# Mutating a nanobody against a DUF4911 protein

The target is a DUF4911 domain-containing protein from unclassified Desulfobacteraceae.

Target sequence: METIRKYYRAERKDIGFLRFIFEACDGIAVLTTLDPAQGRVVLCIAPGCESEAEMVLQCTNIRMEEITEGETTWR

Starting nanobody, numbered sequentially along the chain: QVQLVESGGGLVQAGGSLRLSCGASGTFDHIGIMGWYRQASGKQRELVASITLVLRPRYADSVKGRFTISRDNAKNTVYLQMNSLKPEDTAVYYCKASVSYRGEILDYWGQGTQVTVSS

Here is the predicted structure of the unmutated complex.
Amino acid sequence: METIRKYYRAERKDIGFLRFIFEACDGIAVLTTLDPAQGRVVLCIAPGCESEAEMVLQCTNIRMEEITEGETTWR
Amino acid sequence: QVQLVESGGGLVQAGGSLRLSCGASGTFDHIGIMGWYRQASGKQRELVASITLVLRPRYADSVKGRFTISRDNAKNTVYLQMNSLKPEDTAVYYCKASVSYRGEILDYWGQGTQVTVSS
């Protein structure tokens, strides 16, 4: 089954917690840091877990900007 | 820094029930996970149950169906409802919280509360 990828920009101070909380919710998504300096991350969501992943993000109240896949390669 | 205060332990007969509570206070950005561990005399501390910020619980096999963990995020409090208690549940029960603050993840432990189940 293919994962669903969503790309975000978040503040550096929040990336560690986001990764931690998704690891604690094993089986719904994995957060990978693409560019720590610019706060670029990808959330790889298991099929059927999109609403659970969104609920996790909403519960953290962390400000995030969804970005496009093409913006992940800048240095 | 975070302080965890546990309550609700005690002596109970087999088949009985107890409810543990643990309140968190102090300085933090998020409490990502709260949970309960236990340590019987002469044994290693083991996970009993944990629950995430999004209320997703996890249980040790030995307590599934008998124990229920819950969490009140507004009060930063975790509860453990322990039903159908057995003598083998006798242990010191410790509250644990995994907390974020300024980009760091730190673990905190309570002082422990004794649960004794008589046969």

All structures and binding outcomes here are computed, not measured.

## G32A, R56F and S100Y

In the starting binder, G32 grazes the target's F17, F20 and I21, R56 rests on its C25 and hydrogen-bonds to the backbone of C25 and D26, and S100 lies against F17. With G32A, R56F and S100Y, predicted binding drops. The variant has no reliable docked structure, so the cause is uncertain, though added bulk may crowd the interface.

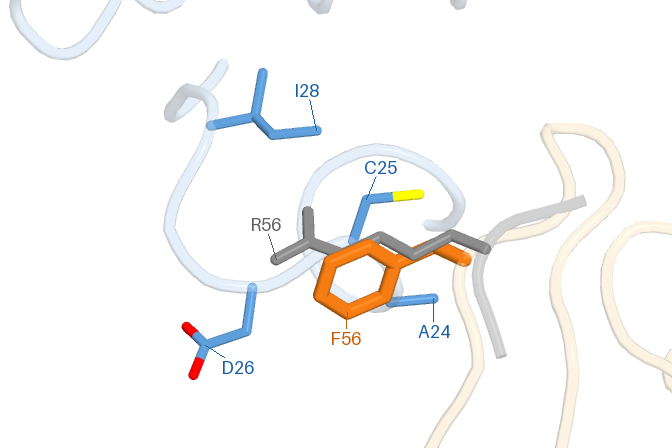
R56F near target A24, C25, D26 and I28, with the old side chain gray, the new one orange and the target's residues blue. Only one of the repeated predictions is pictured each time, with dashes for its possible hydrogen bonds; the text goes by what most predictions agree on, which may be fewer bonds.

## H30R and I33V

Both mutations lie in CDR1. H30 contacts the target's F17, T60 and I62, with a hydrogen bond to the T60 backbone, while I33 touches its F20 and A24. In models of the complex, the variant binds more favorably than the parent, and so replaces it.

R30 keeps the hydrogen bond and adds a salt bridge to target D14. The smaller V33 retains F20 but gives up A24. The new charge pair is a plausible source of the gain, although the mutations are not tested separately.

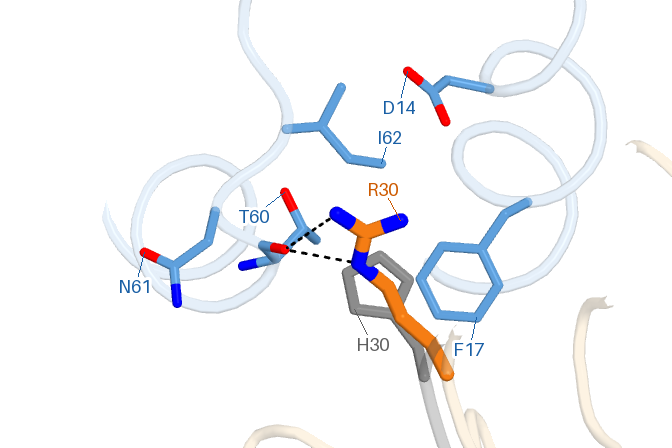
H30R with target D14, F17, T60, N61 and I62.

## G32D and S100G

These mutations alter the binder's G32 and S100, both beside target F17. Predicted affinity falls sharply, and no dependable binding pose emerges. Aspartate at 32 may force a charge against the hydrophobic F17, F20 and I21, while glycine at 100 may loosen CDR3.

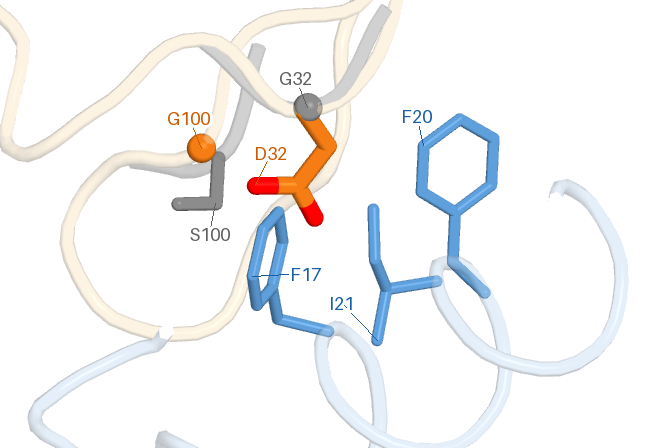
G32D and S100G, laid onto the parent's pose, with target F17, F20 and I21.

## R30Q and S100L

The parent's R30 pairs with target D14, and its S100 touches target F17. Compared with the parent, the R30Q/S100L variant is predicted to bind more weakly. Q30 preserves the hydrogen bond to the target's T60 backbone, but a neutral amide cannot form the salt bridge. L100 finds no partner beyond F17, so it probably offers little compensation.

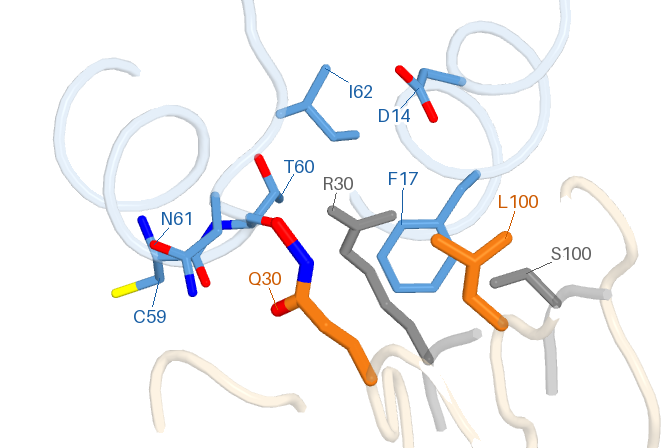
R30Q and S100L with target D14, F17, C59, T60, N61 and I62.

## T52V, R56M and R58K

In CDR2, T52 sits against the target's A24 and C25. R56 touches its C25 and I28 and hydrogen-bonds to the D26 backbone, while R58 has no lasting contact. The three mutations give a better predicted binder, which becomes the parent.

V52 now also reaches target I21, and M56 trades the hydrogen bond for contact with target V56. K58 forms a salt bridge with D26 and a hydrogen bond to the A24 backbone. Nearby, the binder's L53 shifts from F17 toward I21 and C59, and its V54 loses its contacts. The combination appears to match nonpolar side chains to a hydrophobic patch while placing a charge at the acidic rim.

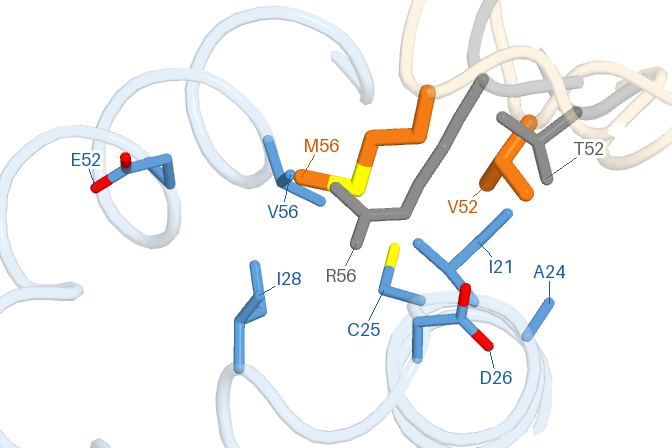
R56M and T52V with target I21, A24, C25, D26, I28, E52 and V56.

## S100D and R102N

In CDR3, S100 lies on target F17, whereas R102 has no regular partner. In this binder, S100D with R102N leaves predicted binding about the same, and the parent is retained. D100 still touches F17, and N102 stays free. The binder's R30 releases target I62 and moves its hydrogen bond from the T60 backbone to that of K13, perhaps an even exchange.

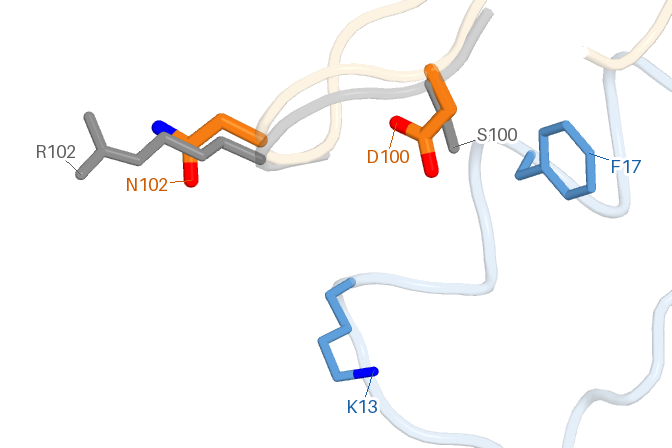
S100D and R102N with target K13 and F17.

## M56L and S100P

The binder's M56 lies against the target's C25, I28 and V56, and S100 against F17. Given M56L and S100P, predicted binding drops steeply. Branched L56 no longer reaches target V56. P100 keeps F17, but the binder's I105 loses it, suggesting that proline's constrained backbone reshapes CDR3. Either effect could contribute.

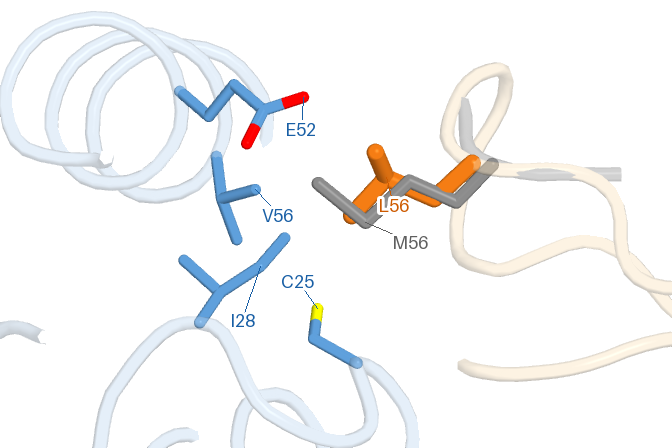
M56L with target C25, I28, E52 and V56.

## G32R, G103E and I105L

The parent's G32 skims the target's F17 and I21, G103 brushes its K13, and I105 rests on F17 and F20. In the modelled complex, the variant binds far less favorably than the parent.

It also docks differently. R32 pairs with target D14, E103 pairs with target R12, and L105 touches G16 and F20. Arginine may be too large for the space at 32, and the new salt bridges apparently do not repay the loss of the original fit.

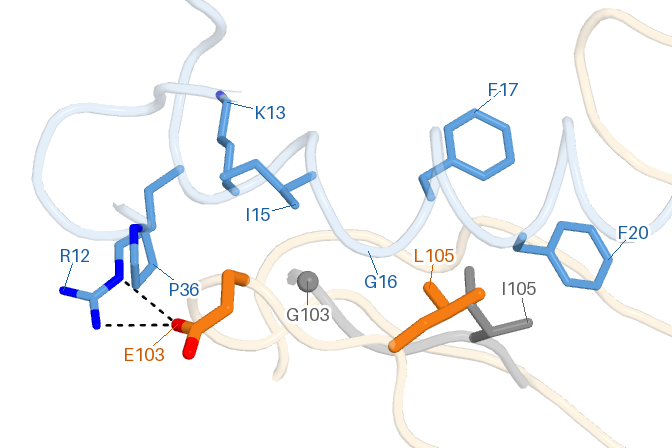
I105L and G103E with target R12, K13, I15, G16, F17, F20 and P36.

## K58R and I105L

The binder's K58 engages target D26 and the A24 backbone, while I105 contacts F17 and F20. With K58R and I105L, expected affinity goes down. R58 preserves the salt bridge but loses the backbone hydrogen bond, and L105 touches the same rings as before. The lost bond or leucine's different branching may matter, but the contacts do not settle which.

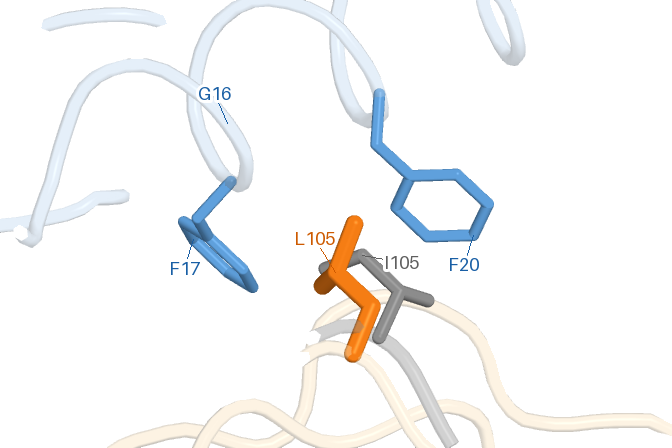
I105L with target G16, F17 and F20.

## R30H, V33I and S98T

The parent's R30 binds target D14 and the backbone of T60 and N61, while V33 and S98 both touch target F20. Against the parent, this variant is predicted to be the weaker binder. H30 stays on F17 and I62 but loses the salt bridge and hydrogen bonds, the likeliest cost. I33 regains A24, T98 keeps F20, and the binder's V52 slips off C25.

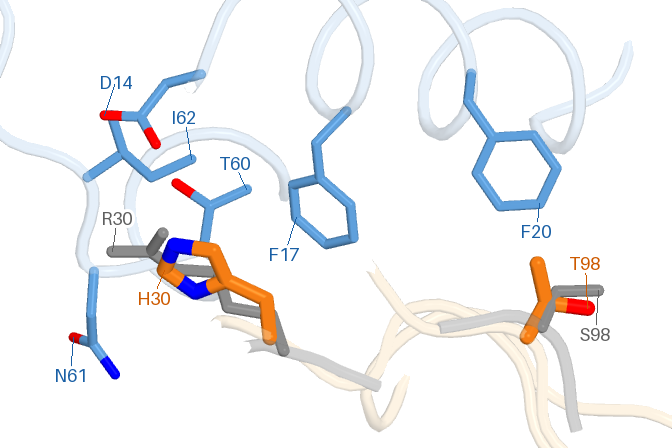
R30H and S98T with target D14, F17, F20, T60, N61 and I62.

## R30H and L53I

Here the mutation of R30, the partner of target D14, accompanies one at L53, which contacts the target's I21 and C59. The result is a worse predicted binder. I53 keeps both contacts and adds T60, whereas H30 again lacks arginine's polar bonds. This repetition supports a preference for arginine at 30.

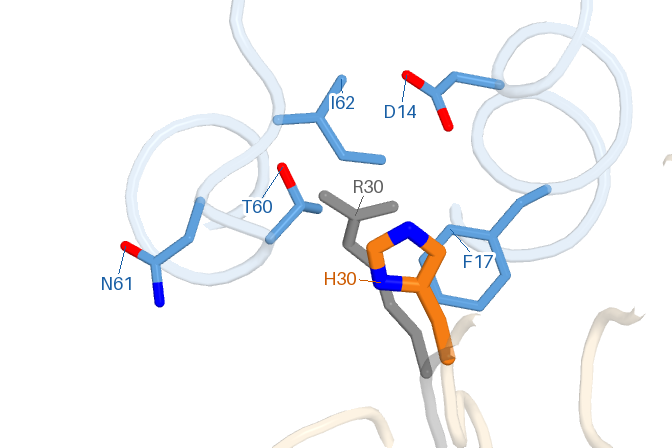
R30H with target D14, F17, T60, N61 and I62.

## L55I, S100R and G103P

The binder's L55 touches the target's M55, V56 and C59, with S100 on F17 and G103 just reaching K13. Together, these mutations greatly reduce predicted binding.

I55 keeps leucine's contacts, and P103 makes no persistent ones. R100 forms a salt bridge with target D14, while the binder's R30 loses its own. The arginines seem to compete for one carboxylate, and proline may also strain the loop.

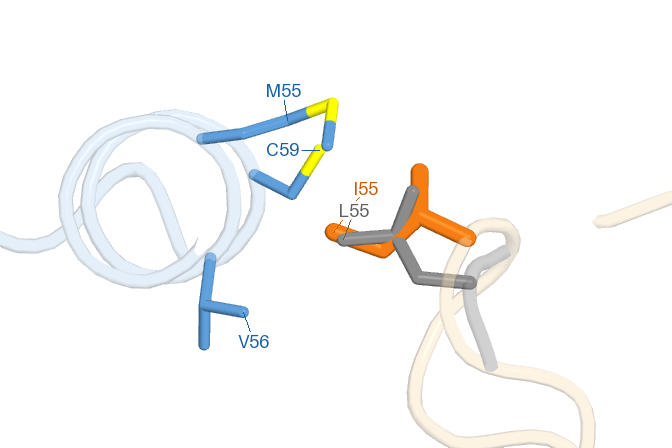
L55I with target M55, V56 and C59.

## V33G and S100D

The parent's V33 rests on target F20, and S100 on F17. With V33G and S100D, computed binding declines. G33 scarcely reaches F20, while D100 stays on F17. Because S100D is tolerated alongside R102N, the probable cause is removal of the valine side chain from the aromatic ring.

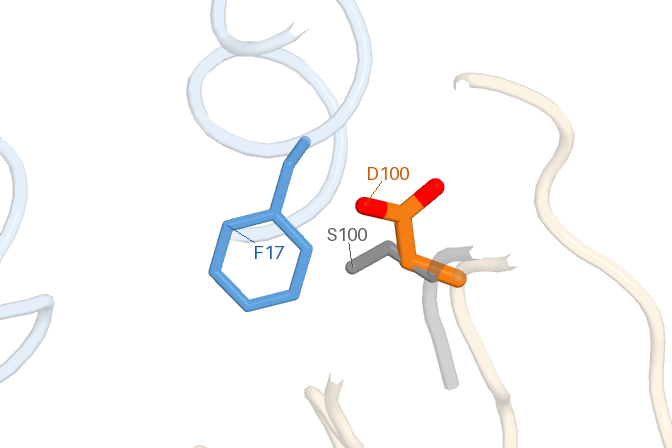
S100D with target F17.

## K58S and I105L

These mutations replace K58, the partner of target D26 and A24, and I105, which lies on the target's F17 and F20. In the models, the variant binds less favorably than the parent. S58 is short and uncharged, and loses all of lysine's contacts. L105 retains both rings, but since it also appears with K58R, it could share the blame in both cases.

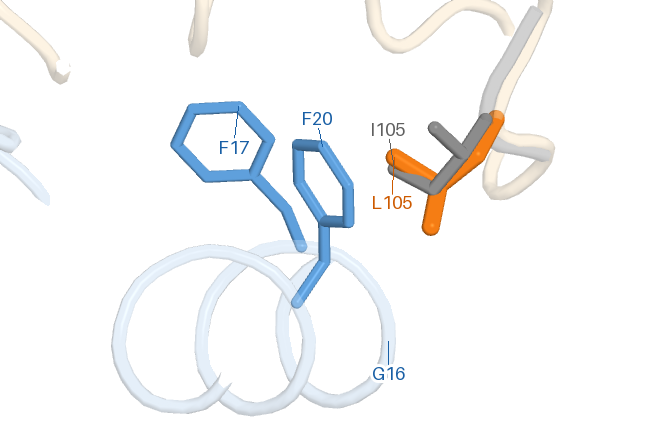
I105L with target G16, F17 and F20.

## L55V and S100D

The binder's L55 contacts the target's M55, V56 and C59, and S100 contacts F17. With L55V and S100D, predicted affinity goes up, and the variant becomes the parent.

V55 keeps M55 and C59 but releases V56, and the binder's L53 gains target T60. D100 remains on F17. As in the other S100D variants, R30 hydrogen-bonds to the target's K13 backbone, while K58 now loses its bond to A24. Since S100D with R102N brings no gain, the smaller valine may help by letting CDR2 settle, though the contacts give no clear explanation.

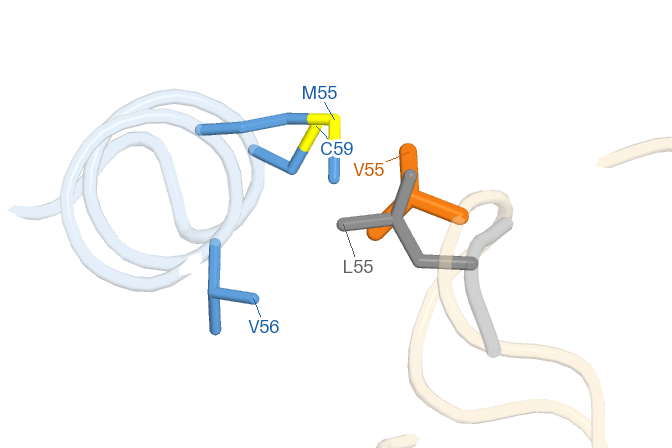
L55V with target M55, V56 and C59.

## Y101L and R102N

Neither Y101 nor R102 of the binder makes sustained contact with the target. The variant and the parent are predicted to bind about equally, and the parent stays. L101 and N102 also remain unengaged, which probably explains the tolerance.

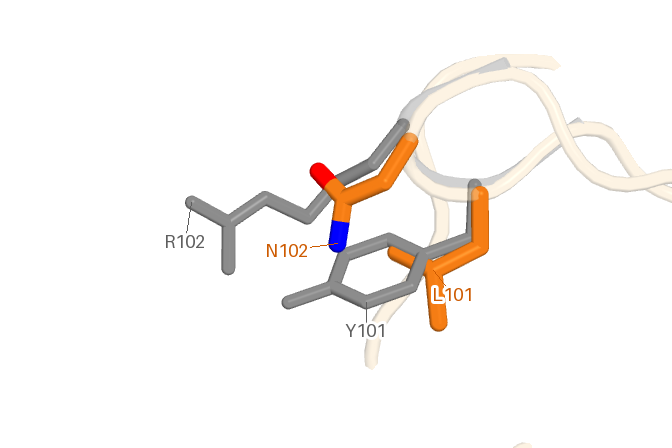
Y101L and R102N, with no target residue close enough to draw.

## V33I, V55Q and I105W

The parent's V33 touches target F20, V55 touches the target's M55 and C59, and I105 spans F17 and F20. These mutations yield a much worse predicted binder. I33 adds A24, but polar Q55 loses target M55. W105 reaches the same rings with far more bulk. A polar group on a hydrophobic surface and crowding at the rings are both plausible causes.

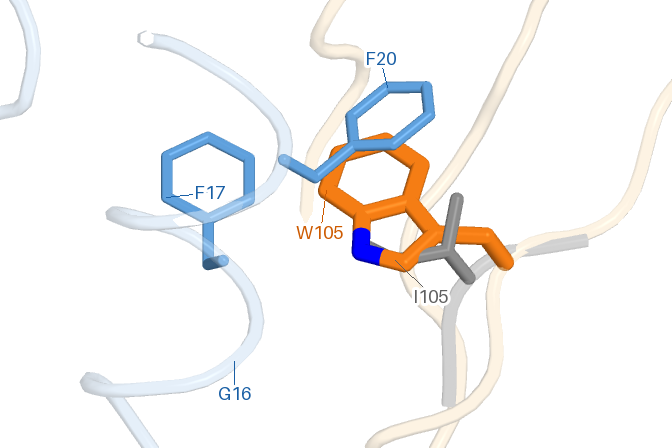
I105W with target G16, F17 and F20.

## The resulting design

The best design carries H30R, I33V, T52V, L55V, R56M, R58K and S100D. It is predicted to bind far better than the starting nanobody, with a confidently modelled interface.

Final sequence: QVQLVESGGGLVQAGGSLRLSCGASGTFDRIGVMGWYRQASGKQRELVASIVLVVMPKYADSVKGRFTISRDNAKNTVYLQMNSLKPEDTAVYYCKASVDYRGEILDYWGQGTQVTVSS

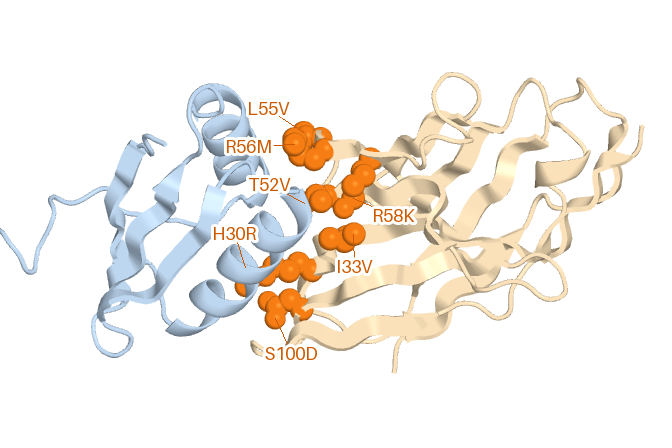
The final complex, with the target pale blue, the binder pale orange and side chains that differ from the start as orange spheres.

## What the target wants

The predictions favor modest nonpolar side chains over the target's hydrophobic helical surface. The binder's V33 and I105, assisted by S98, cover target F17 and F20. Its V52 and L53 meet I21 and neighboring residues, V55 meets the target's M55 and C59, and flexible M56 reaches its C25, I28 and V56.

At the edges, the models favor positive charges: arginine at binder position 30 for target D14, and lysine at 58 for target D26. Position 100 accepts serine or aspartate against F17, while 101 and 102 tolerate the substitutions tried.

The predictions argue against replacing the binder's G32, stripping the side chain from 33, adding a second arginine near target D14, putting proline in CDR3, making 55 polar, or swapping I105 for leucine or tryptophan. Each of these cautions is inferred from variants with several mutations.